The target is a thioredoxin-like fold domain-containing protein from unclassified Candidatus Peregrinibacteria.

Target sequence: MTTFEVISADCPLCRTTLKTLRSAIEKRGCGCKVVEHRCQGDECCEPAKSHDVKAVPTVIRDGKTVHVGKLTQQEAEALLPSR

Starting nanobody, numbered sequentially along the chain: EVQLLESGGGLVQAGDSLRLSCAASGRTFSDYSMGWFRQAPGKEREFVAAINSINGRTYYADSVKGRFTISRDNAKNTVYLQMNSLKPEDTAIYYCAATLLVFPGGDILPDYFDYWGQGTQVTVSS

The predicted pose of the binder on its target:
Amino acid sequence: MTTFEVISADCPLCRTTLKTLRSAIEKRGCGCKVVEHRCQGDECCEPAKSHDVKAVPTVIRDGKTVHVGKLTQQEAEALLPSR
Amino acid sequence: EVQLLESGGGLVQAGDSLRLSCAASGRTFSDYSMGWFRQAPGKEREFVAAINSINGRTYYADSVKGRFTISRDNAKNTVYLQMNSLKPEDTAIYYCAATLLVFPGGDILPDYFDYWGQGTQVTVSS
């Protein structure tokens, strides 16, 4: 099972990234999980620290950073596992 | 898409203050995190200061902490860099930059920024 973690700060690009990734997963039908970690306030959230995330949004697949920043539909589909 | 134009550079003496401005075109200025970078002759472009689009959190390079202040005025689509106690080593071309990314910490690299101004020269004589 493929798990995506999205490090987020509730910004417009963060919301778009989540929507795009979830749309690609639904279209593929891969049964992949998506977990959002939202960094709020003045403190960096623990997942951002543990993965050494320097900018958000950041997409992590199975513990490895696979994308930083704006995510297109095509890029999101490319991040999914092979059929 | 955003266009950025820096102003306020010039020749000053050590110890002087100078205020840089960066005017942004576009109706979504408030969605952008903004940064100032500088490049001295023969050196790579280095981070100076940044301000997040949300939460207003600011970050500074160690070399400018306590001397420089970044601020923004979303109503005027403008970001500022107030530079106090200037030193000859502050001599550089200063660039304004913009990104939709948000920074949870202070390791801020030029690669994170999508839009750049043309730069304004700051020269600090001893």
């Amino acid at each position: 099972m493929t798990t995506f973690e999205v490090i987020s700060a509730d910004c417009p690009l963060c919301r778009t990234t989540l929507k795009t990734l979830r749309s690609a997963i639904e279209k593929r039908g891969c049964g992949c999980k998506v977990v959002e970690h939202r960094c709020q306030g003045d403190e960096c959230c623990e997942p951002a620290k543990s993965h050494d995330v320097k900018a958000v949004p950041t997409v992590i697949r199975d513990g490895k950073t696979v994308h930083v920043g704006k995510l297109t539909q095509q890029e999101a589909e490319a991040l999914l596992p092979s059929r | 898409e955003v266009q950025l134009l820096e102003s306020g550079g010039g020749l000053v003496q050590a110890g002087d203050s100078l205020r840089l401005s960066c005017a942004a075109s576009g109706r979504t200025f408030s969605d952008y995190s903004m940064g100032w970078f500088r490049q001295a002759p023969g050196k790579e472009r280095e981070f100076v200061a940044a301000i997040n689009s949300i939460n207003g959190r600011t970050y500074y390079a160690d070399s400018v902490k306590g001397r420089f202040t970044i601020s923004r005025d979303n109503a005027k689509n403008t970001v500022y860099l107030q530079m106090n106690s200037l030193k000859p080593e502050d001599t550089a071309i200063y660039y304004c930059a913009a990104t939709l990314l948000v920074f949870p910490g202070g390791d801020i690299l030029p690669d994170y920024f999508d839009y750049w101004g043309q730069g304004t020269q700051v020269t600090v004589s001893s």

Nothing here rests on measurement; all structures and effects on binding are predicted.

## Step 1: L100I and D107P

With L100I and D107P in CDR3, the modelled complex seems far more loosely bound. In the starting binder, Leu100 rests against target Leu13, and Asp107 forms a salt bridge with target Lys54. The variant cannot be placed reliably. Proline removes that charge pairing and constrains the backbone, though either substitution could be responsible.

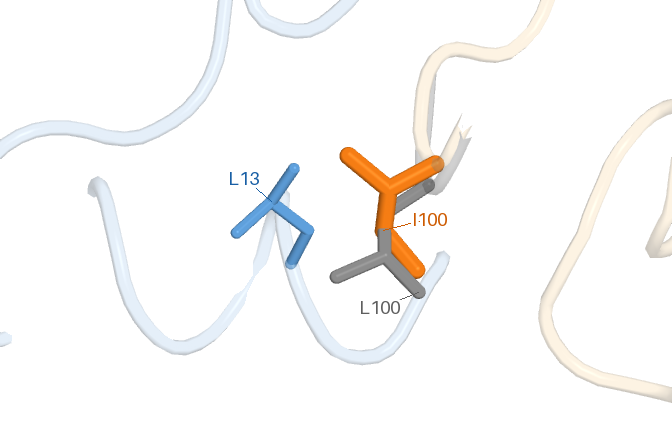
L100I beside target Leu13, with the old side chain in gray, the new one in orange and target residues in blue. These views use one predicted model apiece and draw its polar contacts as dashes; a bond that most other predictions lack is treated as absent in the text.

## Step 2: N55R

If N55R is introduced in CDR2, the predicted verdict for binding is improvement. Asn55 only grazes target Gly41, whereas the longer arginine lies against it. Binder Ile54 also reaches Gly41, and binder Asn52 gains a hydrogen bond to target Asp42, although binder Arg57 loses its bond to that residue's backbone. The benefit may come from this resettling of CDR2. The variant becomes the current lead.

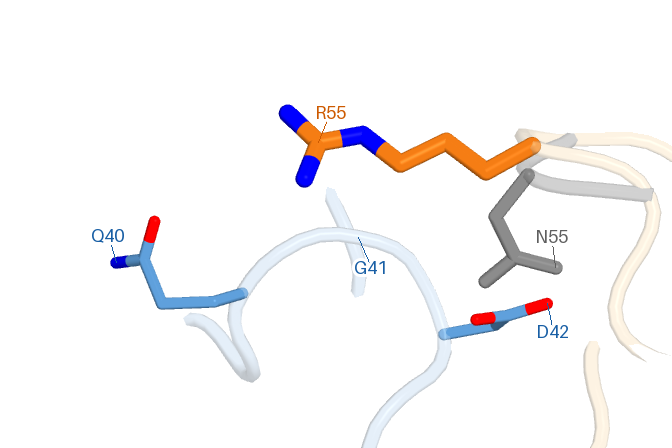
N55R with target Gln40, Gly41 and Asp42.

## Step 3: G56D and L101F

Within the binder, G56D and L101F greatly decrease predicted affinity. In the current lead, Gly56 of CDR2 skirts target Asp42, and Leu101 of CDR3 contacts target Ala55. No dependable binding mode emerges for the variant. An aspartate might repel Asp42, or the rigid phenyl ring might fit poorly.

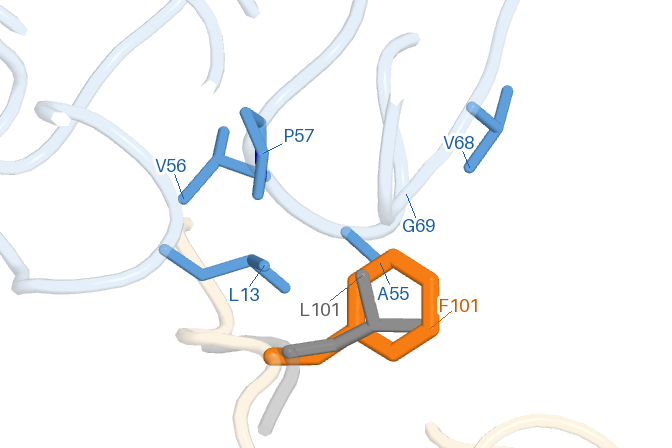
L101F among target Leu13, Ala55, Val56 and Val68.

## Step 4: G56E and L101N

Put simply, G56E and L101N are expected to make the binder stick far less tightly. Its position is again uncertain. Glutamate would put negative charge near target Asp42, while asparagine makes the side chain facing target Ala55 polar. The shared acid at position 56 is suspect, but it is never tested alone.

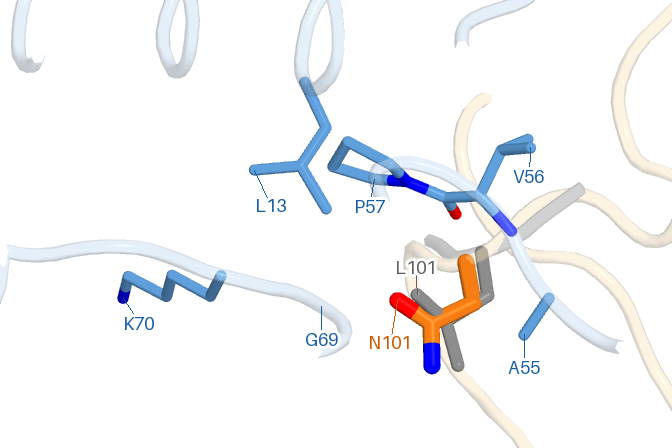
L101N near target Leu13, Ala55, Val56 and Gly69.

## Step 5: I54V and F103V

Following I54V and F103V, the binder is predicted to bind much more weakly. In the current lead, Ile54 of CDR2 meets target Ala9, Gly41 and Asp42, and Phe103 of CDR3 covers target Ala55. The variant has no trustworthy placement. Shrinking these side chains together may remove too much nonpolar surface.

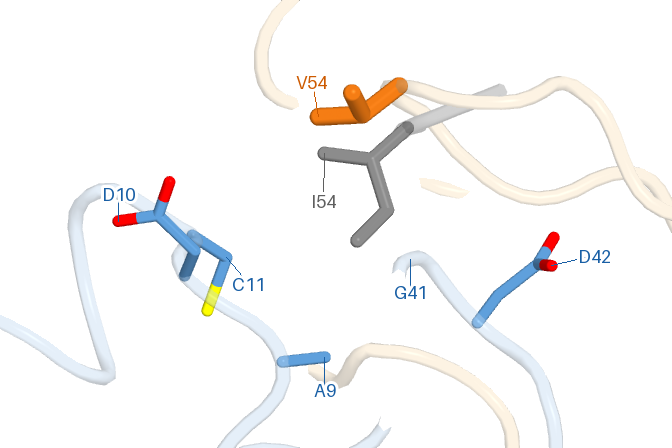
I54V, laid onto the earlier design's pose, with target Ala9, Gly41 and Asp42.

## Step 6: P104L and G105S

With P104L and G105S in CDR3, the modelled complex seems more tightly bound. Pro104 lies against target Cys44, Lys54, Ala55 and Val56, with a backbone hydrogen bond to Cys44. Leu104 instead contacts Asp42, Lys54 and Val56, and its backbone bonds to that of Lys54. So does the backbone of Ser105, where glycine made only slight contact.

Binder Leu101 now reaches target Val68 and Gly69, and binder Arg57 regains its bond to the Asp42 backbone, while binder Tyr112 leaves Lys54 and Ala55. Unlike proline, leucine has a backbone NH to donate, which may help the chains pair, but neither substitution can take sole credit. Both enter the current lead.

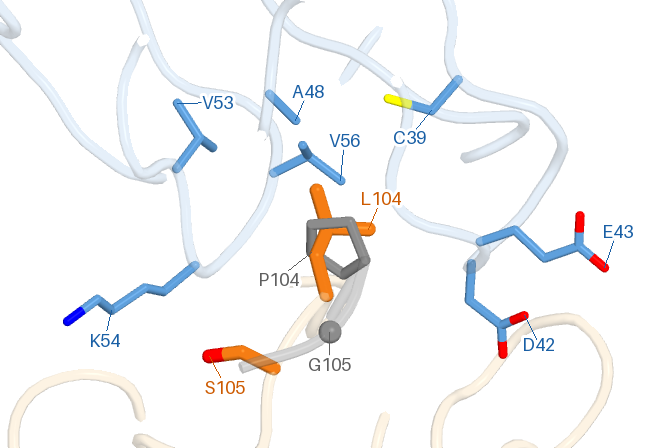
P104L and G105S with target Asp42, Lys54 and Val56.

## Step 7: N52L and T99D

If N52L in CDR2 and T99D in CDR3 are introduced, the predicted verdict is severe impairment. Leucine cannot reproduce the hydrogen bond from Asn52 to target Asp42 and loses contact. Binder Arg57 also loses its backbone bond to Asp42, and Leu104 moves from Asp42 toward target Val53. Neither residue at position 99 steadily touches the target, so the loosened hold on Asp42 is the more visible explanation.

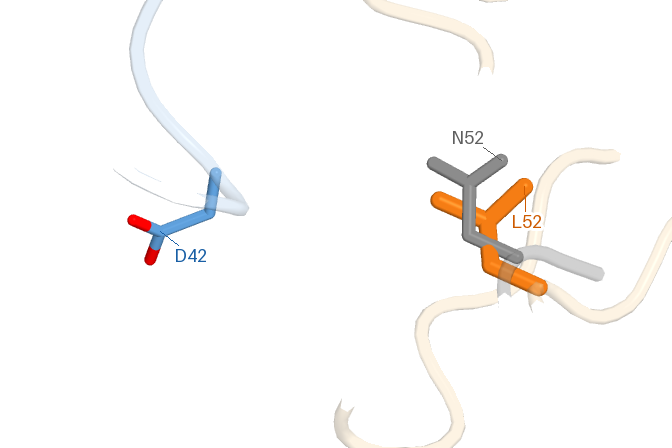
N52L beside target Asp42.

## Step 8: R55N and L104D

Within the binder, R55N and L104D decrease predicted affinity. The nanobody binds in a different orientation, and Asn55 lacks the arginine's contact with target Gly41. Asp104 hydrogen-bonds to target His37, abandoning the leucine's site among Asp42, Lys54 and Val56. A carboxylate probably suits that partly nonpolar, partly acidic site poorly.

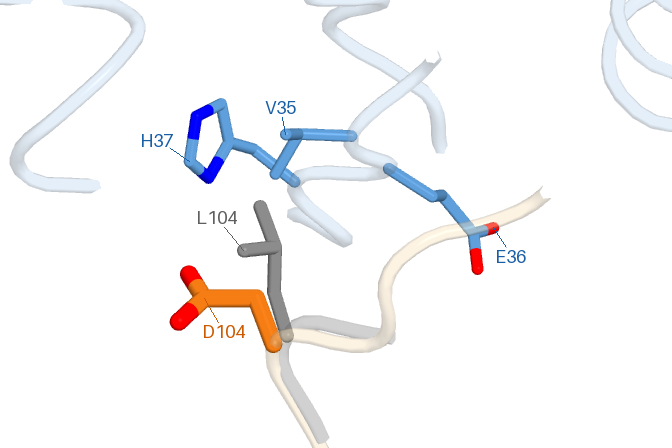
L104D near target Val35, Glu36 and His37, with the old binder laid onto the new pose.

## Step 9: I54Y and S105Q

Put simply, I54Y and S105Q are expected to make the binder stick less tightly. Tyr54 leans on target Ala9, giving up the isoleucine's contacts with Asp10, Gly41 and Asp42. Gln105 keeps the backbone pairing with target Lys54 and adds a hydrogen bond to the Val53 backbone. That gain apparently fails to offset the losses around Asp42, which include the backbone bond of binder Arg57 and the contact of binder Val102.

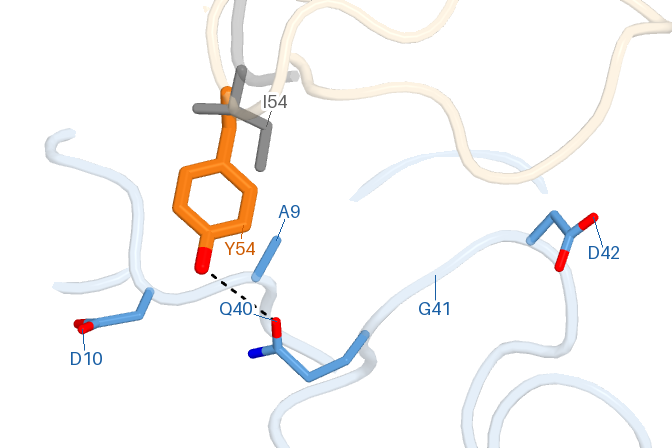
I54Y with target Ala9, Asp10, Gly41 and Asp42.

## Step 10: N52L and S105G

Following N52L and S105G, the binder is predicted to bind far more weakly. Leu52 again loses the hydrogen bond to target Asp42, and Gly105 lacks the serine's backbone bond to target Lys54. Binder Ile54 and Arg55 slip from Asp42 and Gly41, respectively, and the Arg57 backbone bond disappears. Both loops thus seem to lose an anchor.

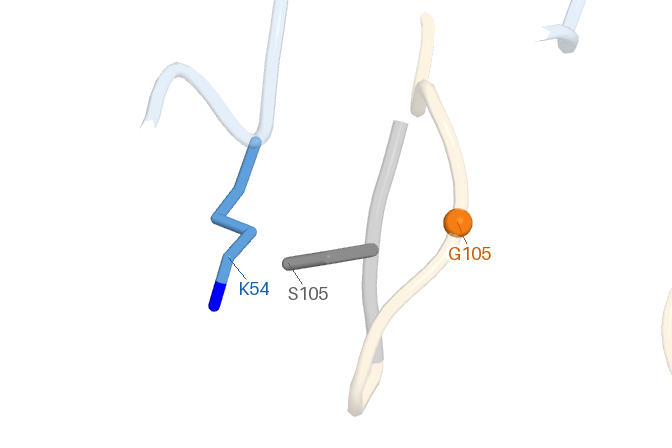
S105G beside target Lys54.

## Step 11: N52S and V102I

With N52S and V102I, the modelled complex seems far more loosely bound. In CDR3, Ile102 preserves the valine's contacts with target Cys11, Asp42 and Val56, including the backbone bond to Val56. Ser52, however, scarcely reaches Asp42, and binder Arg57 loses its backbone bond there. A new salt bridge from binder Arg55 to Asp42 does not rescue the design. Polarity alone seems insufficient at position 52, where the length of asparagine probably matters too.

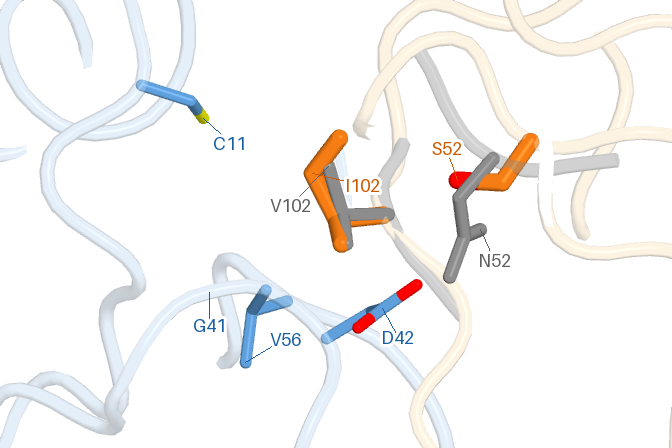
V102I and N52S with target Cys11, Asp42 and Val56.

## Step 12: L104R

If L104R is introduced, the predicted verdict is marked impairment. Arginine keeps the leucine's interactions with target Lys54 and Val56 and adds hydrogen bonds to the backbone of Gly41 and Glu43. Yet it no longer lies against Asp42, binder Asn52 loses its hydrogen bond there, and binder Ile54 leaves Gly41 and Asp42. This lone substitution suggests that new polar bonds can cost more than they return when they unsettle the neighboring loop.

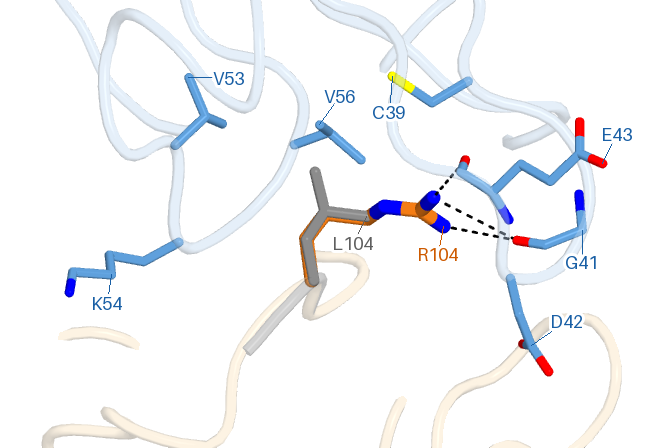
L104R with target Gly41, Asp42, Glu43, Lys54 and Val56.

## Step 13: I54V and R55Y

Within the binder, I54V and R55Y leave predicted affinity about the same. Val54 only brushes target Ala9 and Asp10, while Tyr55 keeps the arginine's contact with Gly41 and adds Gln40. Binder Leu101 loses target Val68 and Gly69, so gains and losses may cancel. Valine is tolerable here, which casts suspicion on F103V in step 5, although the background differs. The current lead is unchanged.

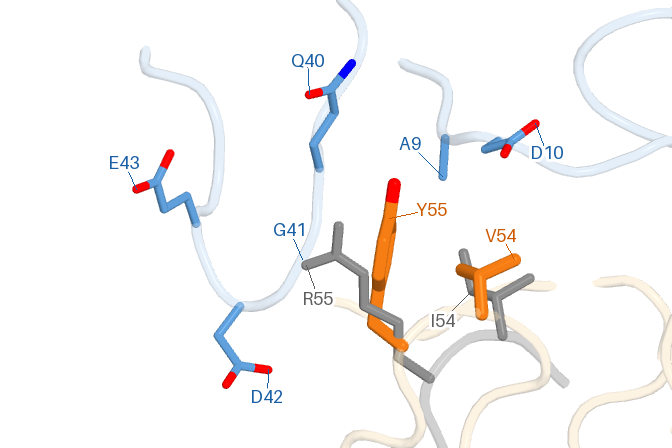
R55Y and I54V with target Ala9, Asp10, Gln40 and Gly41.

## Step 14: L101A and L104G

Put simply, L101A and L104G are expected to make the binder stick far less tightly. In the current lead, Leu101 covers target Ala55, Val68 and Gly69, and Leu104 sits among Asp42, Lys54 and Val56. The variant finds no convincing position, plausibly because CDR3 loses so much hydrophobic bulk.

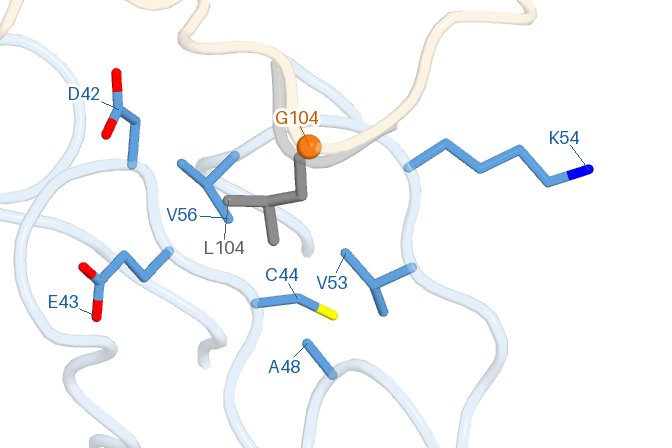
L104G, laid onto the earlier design's pose, with target Asp42, Lys54 and Val56.

## Step 15: T99D and L104D

Following T99D and L104D, the binder is predicted to bind much more weakly. The variant cannot be located reliably on the target. Thr99 has no steady contact to lose, though an acid there could disturb its loop. Asp104 would replace the leucine's nonpolar surface with a negative charge beside target Asp42 and Glu43, a likely mismatch.

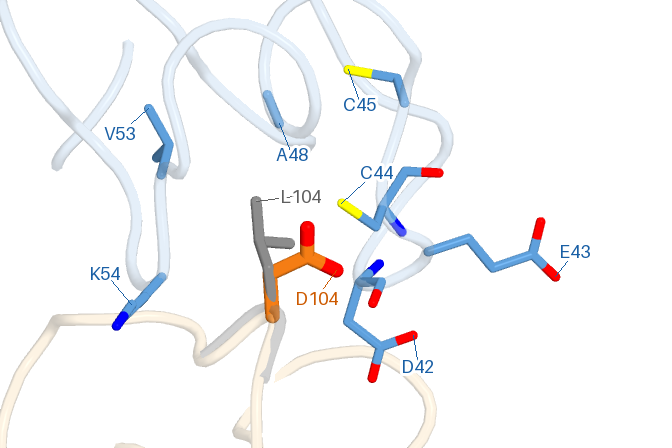
L104D, laid onto the earlier design's pose, with target Asp42, Glu43 and Lys54.

## Step 16: I54L

With I54L, the modelled complex seems about as tightly bound. Leucine retains target Gly41 but not Asp10 or Asp42, while binder Arg55 trades its Gly41 contact for a backbone hydrogen bond to Asp42. Position 54 appears to accept some variation in aliphatic shape. The current lead keeps isoleucine.

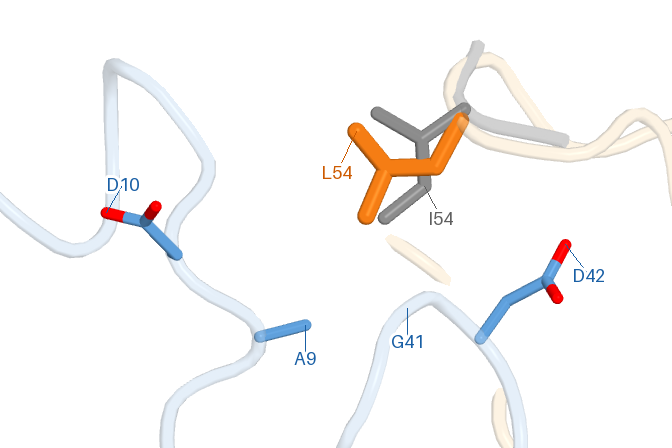
I54L with target Asp10, Gly41 and Asp42.

## Step 17: R55G and L101M

If R55G and L101M are introduced, the predicted verdict is improvement. Gly55 gives up the arginine's contact with target Gly41 and hardly meets Asp42, but neighboring binder Gly56 gains a backbone hydrogen bond to Asp42. Met101 keeps target Val68 and Gly69 while releasing Ala55. Binder Ser105 settles against target Lys54, and Ile54 loses Asp42. Glycine may let CDR2 turn more favorably, or flexible methionine may fit better. The pair is carried forward as the current lead.

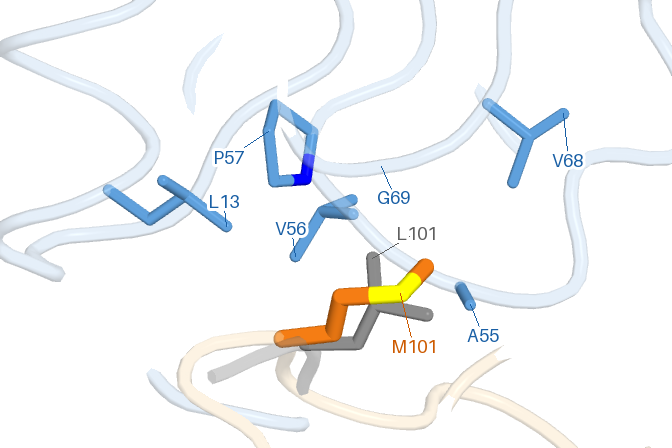
L101M with target Ala55, Val68 and Gly69.

## Step 18: R57S and Y59V

Within the binder, R57S and Y59V in CDR2 decrease predicted affinity. Ser57 still touches target Asp42 but lacks the backbone bond seen with arginine, and Val59 loses the tyrosine's faint contact there. Binder Asn52 also detaches from Asp42, and Ile54 from target Gly41. The larger side chains may help hold CDR2 in place, with arginine also complementing the local negative charge.

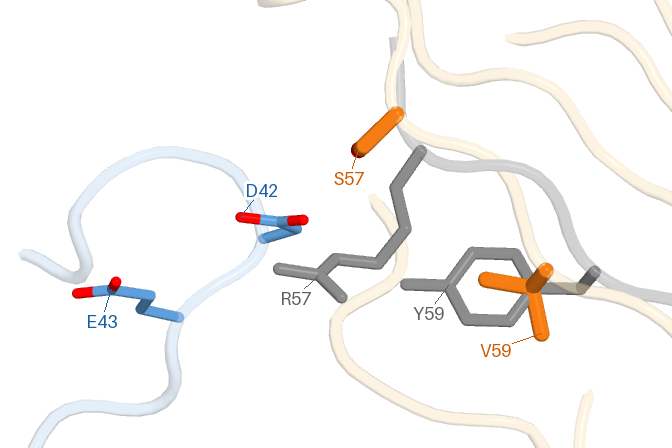
R57S and Y59V with target Asp42 and Glu43.

## Step 19: G55N and V102M

Put simply, G55N and V102M are expected to make the binder stick less tightly. Asn55 grazes target Gly41, where glycine grazed Asp42. Met102 keeps Cys11 and the backbone bond to target Val56, but exchanges the valine's packing against Asp42 and Val56 for Ala9. Binder Asn52 again loses Asp42, and Ile54 loses Gly41. Either substitution could be displacing CDR2.

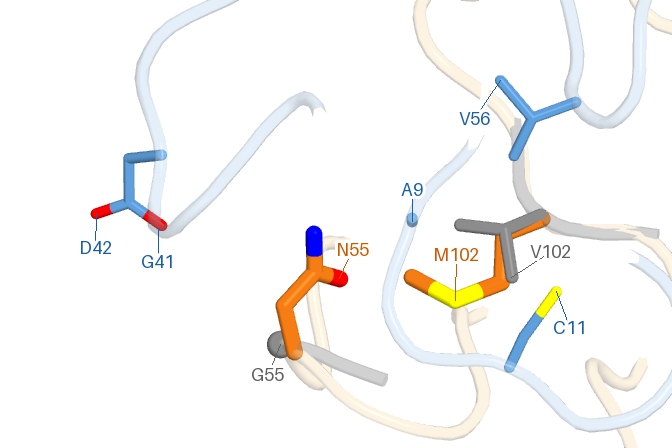
V102M and G55N with target Ala9, Cys11, Gly41, Asp42 and Val56.

## The resulting design

The best design comes from step 17 and differs from the start by N55G, L101M, P104L and G105S. Its interface is modelled with confidence, and its predicted binding is far better than that of the starting nanobody.

Final sequence: EVQLLESGGGLVQAGDSLRLSCAASGRTFSDYSMGWFRQAPGKEREFVAAINSIGGRTYYADSVKGRFTISRDNAKNTVYLQMNSLKPEDTAIYYCAATLMVFLSGDILPDYFDYWGQGTQVTVSS

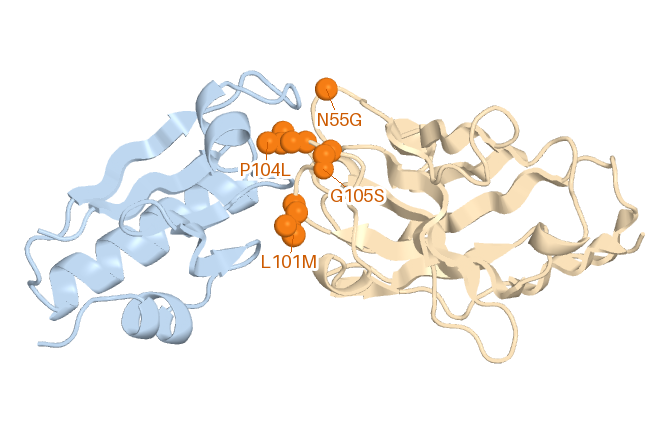
The whole final complex, with the target in pale blue, the binder in pale orange and side chains differing from the start as orange spheres.

## What the target wants from a binder

The predictions favor a CDR2 closely fitted around target Asp42. Binder Asn52 supplies an amide of suitable reach, while Gly56 and Arg57 add backbone hydrogen bonds. Every variant that loses the Asn52 bond fares worse. Position 54 accepts a moderate aliphatic side chain, and position 55 accommodates glycine, arginine or tyrosine, depending on the accompanying substitutions.

In CDR3, the predictions favor hydrophobic side chains combined with backbone pairing. Binder Leu100 meets target Leu13, Met101 covers Val68 and Gly69, and compact Val102 sits against Cys11, Asp42 and Val56 while bonding to the Val56 backbone. Binder Leu104 fills the site by target Asp42, Cys44 and Val56 and, with Ser105, pairs with the backbone of Lys54, whose charge is met by binder Asp107.

The clearest substitution to avoid is arginine at position 104. On the weaker evidence of paired substitutions, the predictions also disfavor replacing Asn52, placing acids at positions 56, 99 or 104, putting proline at 107, and trimming the hydrophobic side chains of CDR3. An added hydrogen bond or salt bridge seems to offer little if it disturbs the fit around target Asp42.